# Side-chain variations on a minibinder for a Lactobacillaceae acetyltransferase

Our starting design was a 74-residue minibinder, modelled with its strands and loops resting against an acetyltransferase from Lactobacillaceae. Every structure and every effect on binding that I describe came from computation, not from an experiment.

The target, possibly one domain of the enzyme: MFTFDTFFINHLNIALVFPETSHAKPLFDAINQDRDDLSRWMPWAKTTQSIDDEIKFINYARIQNAKSTLFELVIVANNQAVGMIDLHHISPTNKTAELGYWLASQYQGKGIISESVNRLVAFAFNQLNLHKIILQADSENDKSIAVAQRLGFKHEGSLKDQITYQNQFKTLEVFAKFSH

The starting binder: MSLIFGQKNLDGSISVYLLTEENSYEVILSDADKIKDAVDVVVEKFGIKRYMAFEKPAEGDTKKIPKLLYDKRN

Predicted complex (target, then binder):
């Protein structure tokens, strides 16, 4: 298991690890269990219908990680894969990236996402030489908005009717954190 | 293009983790003293031309993050 970082929080040993196909089954099981909740915000939750679908995503992520166009990590709690966190849309020219994550519902509310984000953002600023990390959330996604606010992301704007999802126009809230 | 991490093991050897577009590898070097030198050996052995390489903290150090050694993406 190729480990990027580890920490201890809320009586759990957390590892952020590079994706391997052995993670596909536990990640799919978590998606399948939480599918209705995840699908409120994340279209890919509807299309991940098998372990093979998750294997395909993991293989894609491994290729993009090697190319540095994506920085995708699996969140492991006490040796079980329970979610993912990433930097995507990485622009070395503009020194920007976007932050994404999901976590199995039974592991939420324990500080795991907050600490994972802090560590990944520190790496992005200090080692990838990025300046701006962007977090976007549907205006109705209170949990993601709370993460951005709790971690000191600055609200940059609301983009009305920015996306279409489930035959409705959705407002997208834009938050950012800066290296200085 | 490749992503490389080097880490000193508890027994004094150095593990070099190499992510390529097709595979991932771990190469353990018992004779290297410095992580940078171990990374250089792996880069030469695998013929890697474009890469980023990082030094990971020693095993068990949870207060540090990986440190950039090389940025040879161009």
């Amino acid at each position: 298991m190729f480990t990027f970082d580890t920490f201890f929080i809320n009586h759990l040993n957390i590892a952020l690890v590079f994706p391997e196909t052995s993670h596909a089954k536990p990640l799919f099981d978590a998606i399948n269990q939480d599918r209705d909740d995840l699908s409120r915000w994340m279209p890919w939750a509807k299309t991940t219908q098998s372990i093979d679908d998750e294997i395909k995503f993991i293989n894609y992520a491994r290729i993009q990680n090697a190319k540095s166009t994506l920085f995708e990590l699996v969140i492991v709690a006490n040796n079980q894969a329970v979610g993912m966190i990433d930097l995507h849309h990485i622009s070395p020219t503009n020194k920007t990236a976007e932050l994404g994550y999901w976590l199995a519902s039974q592991y939420q509310g324990k500080g795991i996402i907050s600490e994972s984000v802090n560590r990944l953002v520190a790496f992005a600023f200090n080692q990838l030489n990025l300046h701006k990390i962007i977090l976007q959330a549907d205006s109705e996604n209170d949990k993601s908005i709370a993460v951005a606010q709790r971690l000191g992301f600055k609200h940059e704007g609301s983009l009305k009717d920015q996306i279409t999802y489930q035959n409705q126009f959705k407002t997208l809230e834009v938050f950012a954190k800066f290296s200085h | 293009m490749s992503l490389i991490f080097g880490q000193k093991n508890l027994d004094g050897s150095i593990s070099v983790y190499l992510l390529t577009e097709e595979n991932s590898y771990e190469v353990i070097l018992s004779d290297a003293d410095k992580i940078k030198d171990a990374v250089d050996v792996v880069v030469e052995k695998f013929g890697i031309k474009r890469y980023m390489a990082f030094e990971k903290p020693a095993e068990g150090d949870t207060k540090k993050i990986p440190k950039l050694l090389y940025d040879k993406r161009n």

The binder sat across two largely aromatic patches. At the first, its F5 lay against target F2, F4 and F18, flanked by its L3 on target F18 and its Y17 on target F2. At the second, binder F54, I65 and P66 gathered around target F123. Hydrogen bonds ran from binder K56 to the backbone of target T3, and from the backbones of binder T62 and L68 to target R119 and Q127, respectively.

All substitutions were in the binder. Each design was made from, and compared with, the best one so far, which I'll call the incumbent.

## 1. S24H+R73N

I'd call S24H+R73N a loser for predicted binding. Both residues had been at the fringe, binder S24 grazing target R62 and binder R73 grazing target S68 and P92. The variant could not be placed reliably on the target, and such light contacts did not tell me which substitution was responsible.

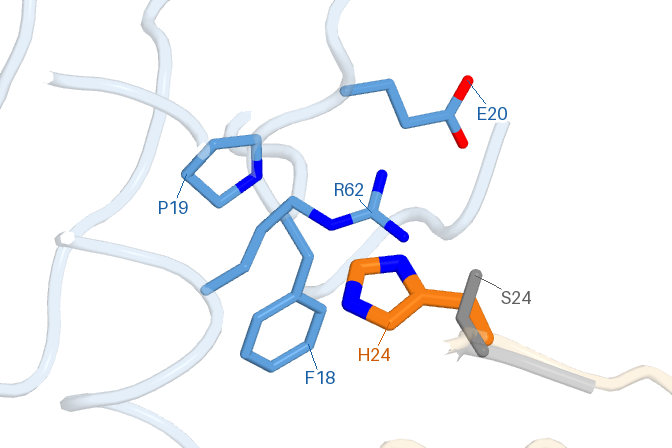
S24H near target F18, P19, E20 and R62, with the old side chain gray, the new one orange and target residues blue. Only one of the repeated predictions is pictured each time, with dashes for its possible hydrogen bonds; the text counts only contacts that most of the models share.

## 2. S2A+K56R

The short version for S2A+K56R: likely better binding. Binder position 2 brushed target A66 before and after. In the loop at binder position 56, arginine kept the hydrogen bond to the backbone of target T3 and added packing against that residue. Its broad guanidinium group may have suited this edge, although the substitutions were never separated. Both went forward in the new incumbent.

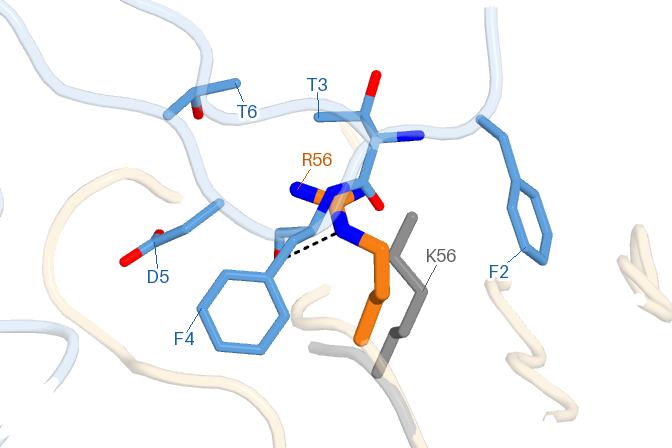
K56R beside the target stretch from F2 to T6.

## 3. A2Y+P66V

Carrying A2Y+P66V, the binder was predicted to fall far short of the incumbent, and it had no dependable placement. Binder P66 had rested against target F4 and F123, bridging the two patches. Valine may have loosened a loop that proline held in shape, or tyrosine may have been too bulky beside target A66.

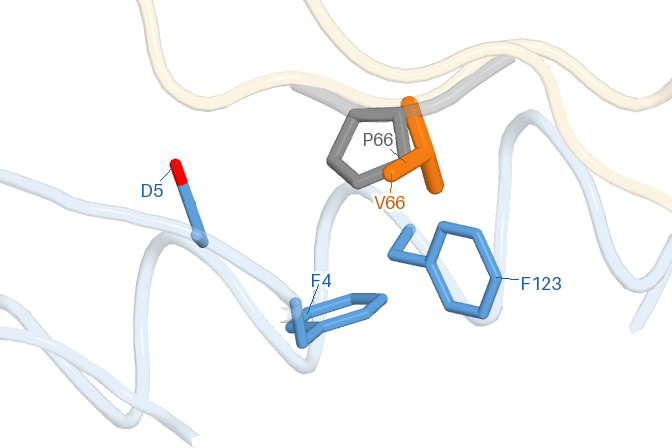
P66V laid onto the earlier design's pose, with target F4, D5 and F123.

## 4. Y51F

What happened to predicted binding with Y51F was that it stayed about the same. This position, on the binder's fourth strand, made no lasting target contact with either ring, so the hydroxyl presumably mattered little to the interface. The incumbent kept its tyrosine.

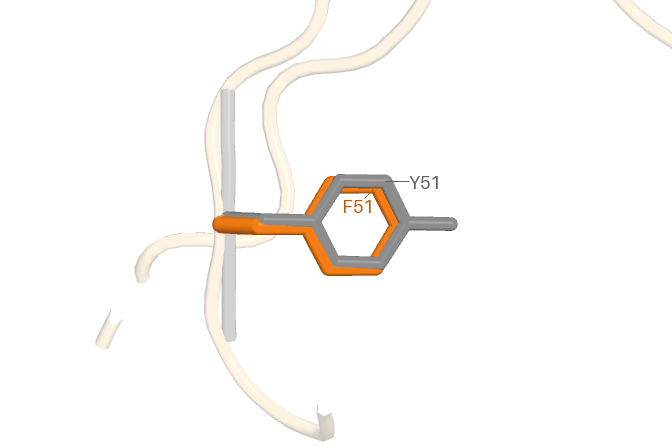
Y51F, with no target residue close enough to be drawn.

## 5. F54T

Computed affinity following F54T turned out far lower. Further along that same strand, binder F54 had pressed against target F123 and L128, and with threonine no convincing complex emerged. Because this substitution came alone, I could pin the loss on it. A short, partly polar side chain probably could not cover the hydrophobic surface that the ring had covered.

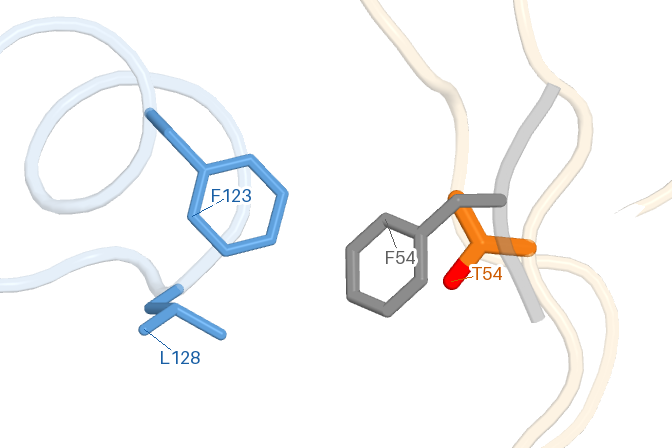
F54T facing target F123 and L128.

## 6. Y17I

On the matter of Y17I, modelled binding suffered. Isoleucine, on the binder's second strand, still touched target F2. Around it, binder L19 gained contact with target F18 and binder S24 with target F2, while binder F5 lost its contact with target F2. My reading was that the new contacts did not repay the loss of that aromatic pairing.

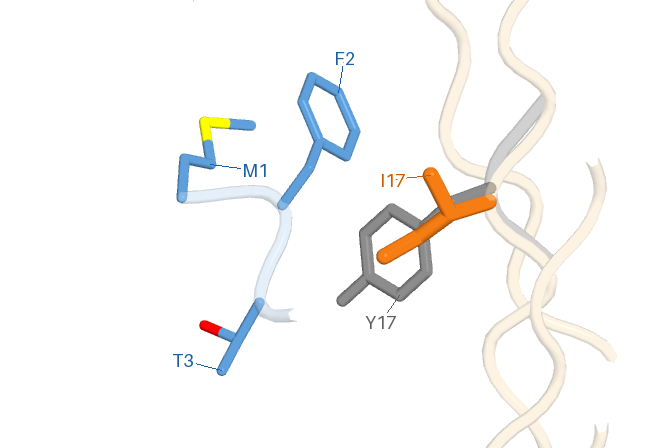
Y17I beside target M1, F2 and T3.

## 7. R73P

I'd put R73P on the losing side for predicted binding. Binder R73, in the loop at the end of the chain, had only skimmed target S68 and P92, yet the variant's position on the target became uncertain. Proline removed a positive charge and restricted the backbone, either of which might have mattered, but the contacts alone did not explain the loss.

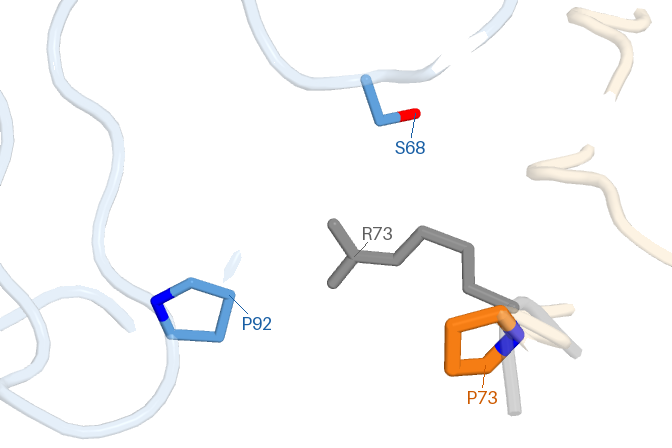
R73P near target S68 and P92.

## 8. L3V+F54R

In brief, L3V+F54R likely meant much worse binding, with no reliable bound arrangement. Valine shortened binder L3, which had reached target F18, while arginine brought a charge to where binder F54 had met target F123 and L128. Losing that ring had already been costly in design 5, so it may have been enough here, and I could not separate out the valine's share.

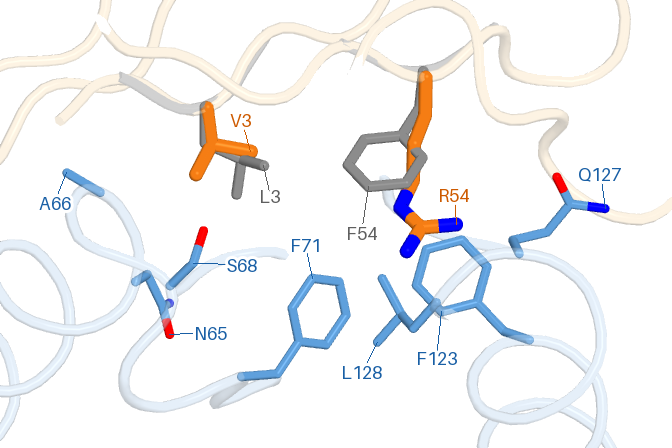
L3V+F54R laid onto the earlier design's pose, with target residues including N65, F71, F123 and L128.

## 9. L19E+R73W

The binder carrying L19E+R73W underperformed the incumbent by a wide margin in predicted binding. On the binder's second strand, L19 had nestled against target F2 and A66, where a carboxylate would probably be costly to bury. The tryptophan near target S68 and P92 may also have contributed, but there was no trustworthy model of the new contacts.

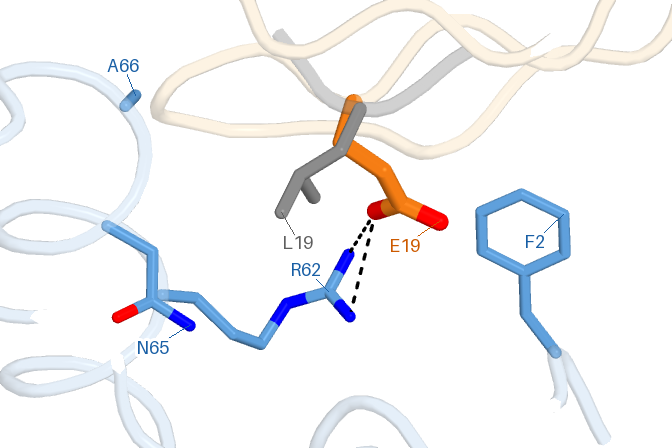
L19E among target F2, R62, N65 and A66.

## 10. F5L+L19Y

With F5L+L19Y, expected binding went down, and the binder found no well-defined seat. Its F5 had lain among target F2, F4 and F18, and its L19 against target F2 and A66. Leucine may have underfilled the aromatic cluster, or tyrosine may have crowded the adjoining site. Adding a ring in one place did not make up for removing one in another.

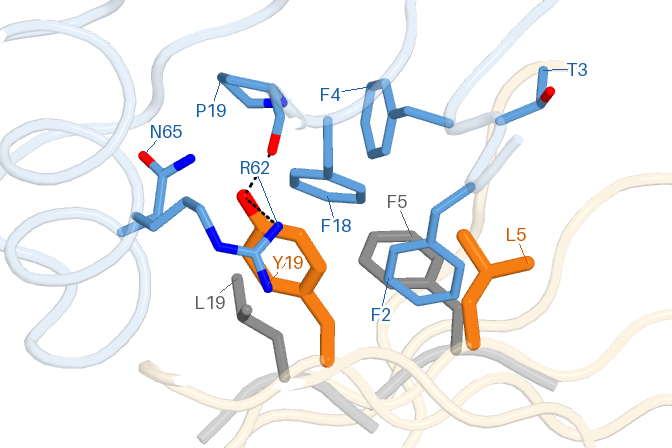
F5L+L19Y with target residues including F2, F4, F18, R62 and N65.

## 11. R56I+K67N

Predicted affinity after R56I+K67N came out much lower, leaving the bound geometry unresolved. Binder R56 had hydrogen-bonded to the backbone of target T3, and binder K67, on the fifth strand, had leaned on target Q127. An isoleucine side chain cannot donate a hydrogen bond, and asparagine has less reach than lysine. Either change, or the positive charge lost with them, could have been responsible.

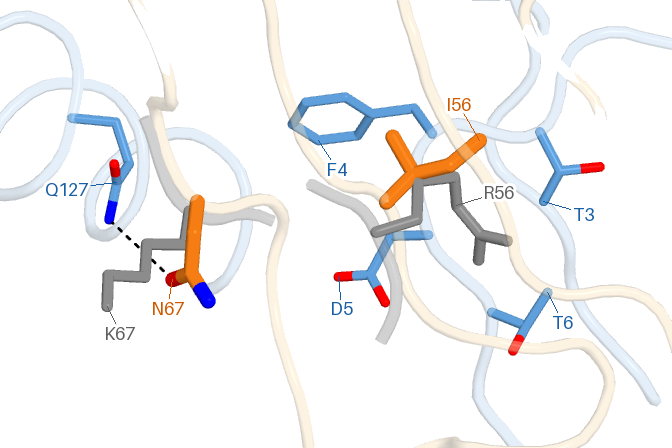
R56I+K67N with target T3 through T6 and Q127.

## 12. L3A+R73S

As for L3A+R73S, computed binding suffered badly, and no clear docking arrangement remained. Alanine removed most of the first-strand side chain that had reached target F18, while serine replaced the arginine near target S68 and P92. I suspected lost hydrophobic packing, as in design 8, but binder L3 was never changed alone, and replacing binder R73 had hurt by itself in design 7.

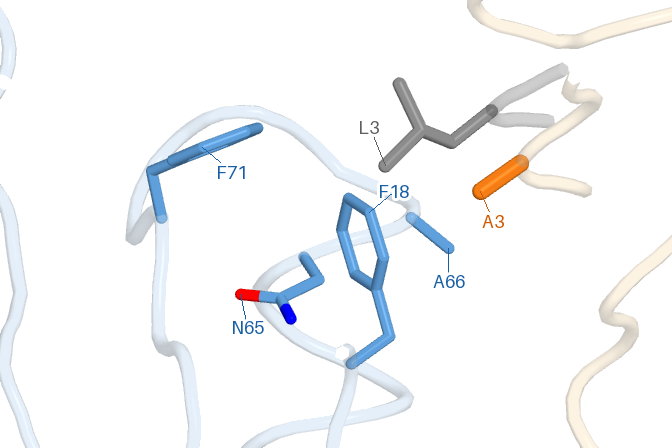
L3A near target F18, N65, A66 and F71.

## 13. S15T+I35V

I'd call S15T+I35V a winner for predicted binding, and both substitutions joined the incumbent. Neither binder position held a steady contact with the target, before or after, so the interface offered no explanation. Threonine generally favors strands and may have steadied the binder's second one, while valine may have adjusted the packing of its first helix. Both ideas remained guesses.

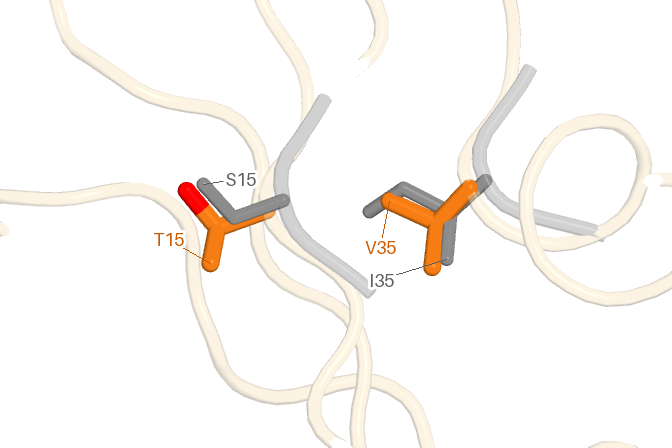
S15T+I35V, with no target residue near enough to be drawn.

## 14. N23S+L68I

The short version for N23S+L68I: likely far worse binding. Binder loop position 23 still grazed target R62, and binder position 68, on the fifth strand, kept both its packing and its backbone hydrogen bond with target Q127. The contacts therefore did not account for the drop. Two substitutions that looked mild were costly together, and neither was carried forward.

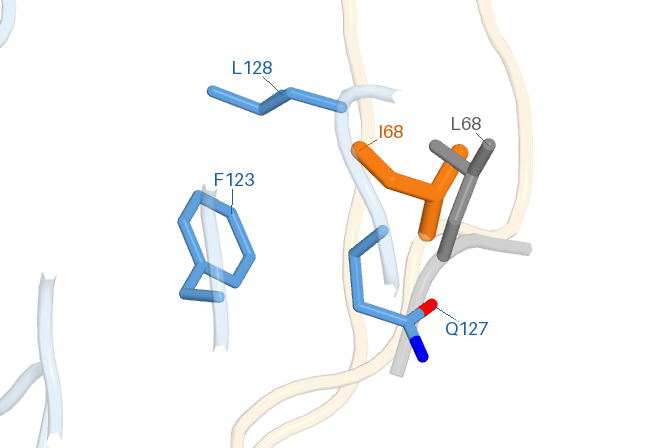
L68I beside target F123, Q127 and L128.

## 15. A2L+R56E

Bearing A2L+R56E, the binder trailed far behind the incumbent in modelled binding and could not be positioned with confidence. In the incumbent, binder R56 lay against target T3 and F4 and hydrogen-bonded to the backbone of both. Glutamate could not donate such bonds and may have been repelled by nearby target D5. Leucine also added bulk beside target A66, so the charge reversal was not the only suspect.

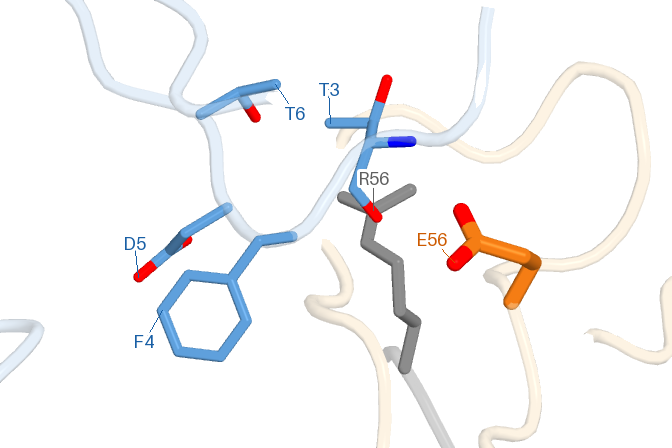
R56E beside target T3, F4, D5 and T6.

## 16. Y17N

What happened to predicted binding with Y17N was that it went up sharply, making this the incumbent. Asparagine still touched target F2, and the changes appeared elsewhere. Binder A2 gained a backbone-to-backbone hydrogen bond with target A66, binder L3 reached target F71, and binder I65 met target R119, although binder R56 lost its hydrogen bond to the backbone of target F4.

I inferred that replacing the large ring let the binder settle differently. Shrinking it was not sufficient, since isoleucine had done worse, so asparagine's polarity or its lack of a branch next to the backbone may have mattered. The two were also tried on different incumbents.

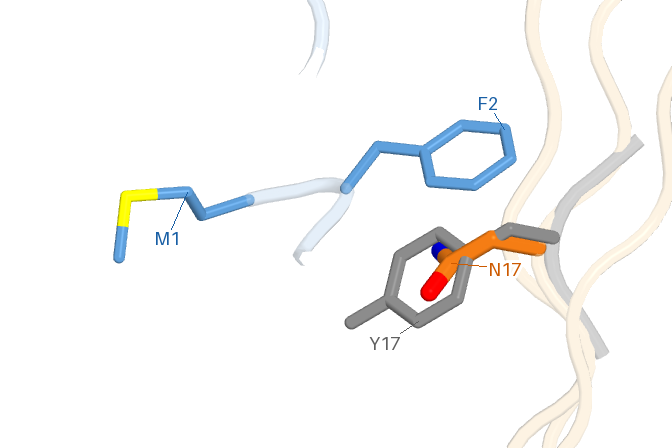
Y17N beside target M1 and F2.

## The resulting binder and what the predictions favored

Design 16 was the best overall. It carried S2A+S15T+Y17N+I35V+K56R, had a confidently modelled interface, and ranked far above the start in predicted binding.

Its sequence: MALIFGQKNLDGSITVNLLTEENSYEVILSDADKVKDAVDVVVEKFGIKRYMAFERPAEGDTKKIPKLLYDKRN

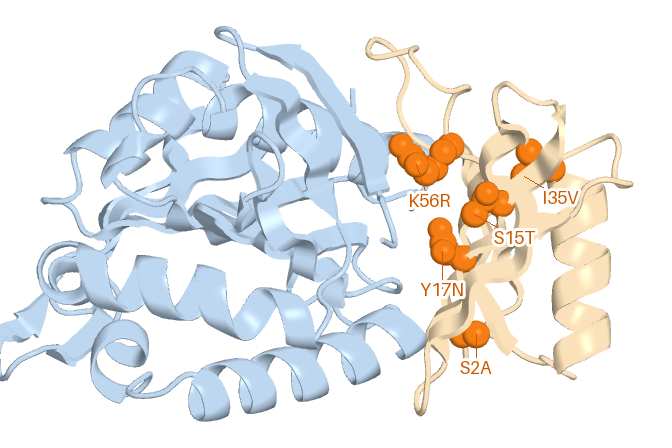
The whole final complex, with the target pale blue, the binder pale orange and the side chains that differ from the start as orange spheres.

So what did this target want? The predictions favored hydrophobic cover for both aromatic patches. Binder L3, F5 and L19 covered the region around target F2, F4 and F18, while binder F54, I65 and P66 surrounded target F123. The case for a large hydrophobic side chain was clearest at binder F54. The evidence for L3, F5, L19 and P66 came from paired substitutions, and I65 was never varied.

Around those patches, the predictions favored asparagine at binder position 17 over tyrosine or isoleucine. They also favored a small alanine at binder position 2 together with arginine at 56, and, away from the interface, binder T15 together with V35. The backbones of binder A2, T62 and L68 supplied hydrogen bonds to target A66, R119 and Q127, respectively, and binder S24 added one to target R62.

The designs to avoid, by these predictions, were those that trimmed the binder's hydrophobic contacts or put charges in their place, added bulk at position 2, or gave up arginine at 56 or 73. Even the mild-looking N23S+L68I scored poorly, so keeping the same contacts was no guarantee of keeping the predicted binding.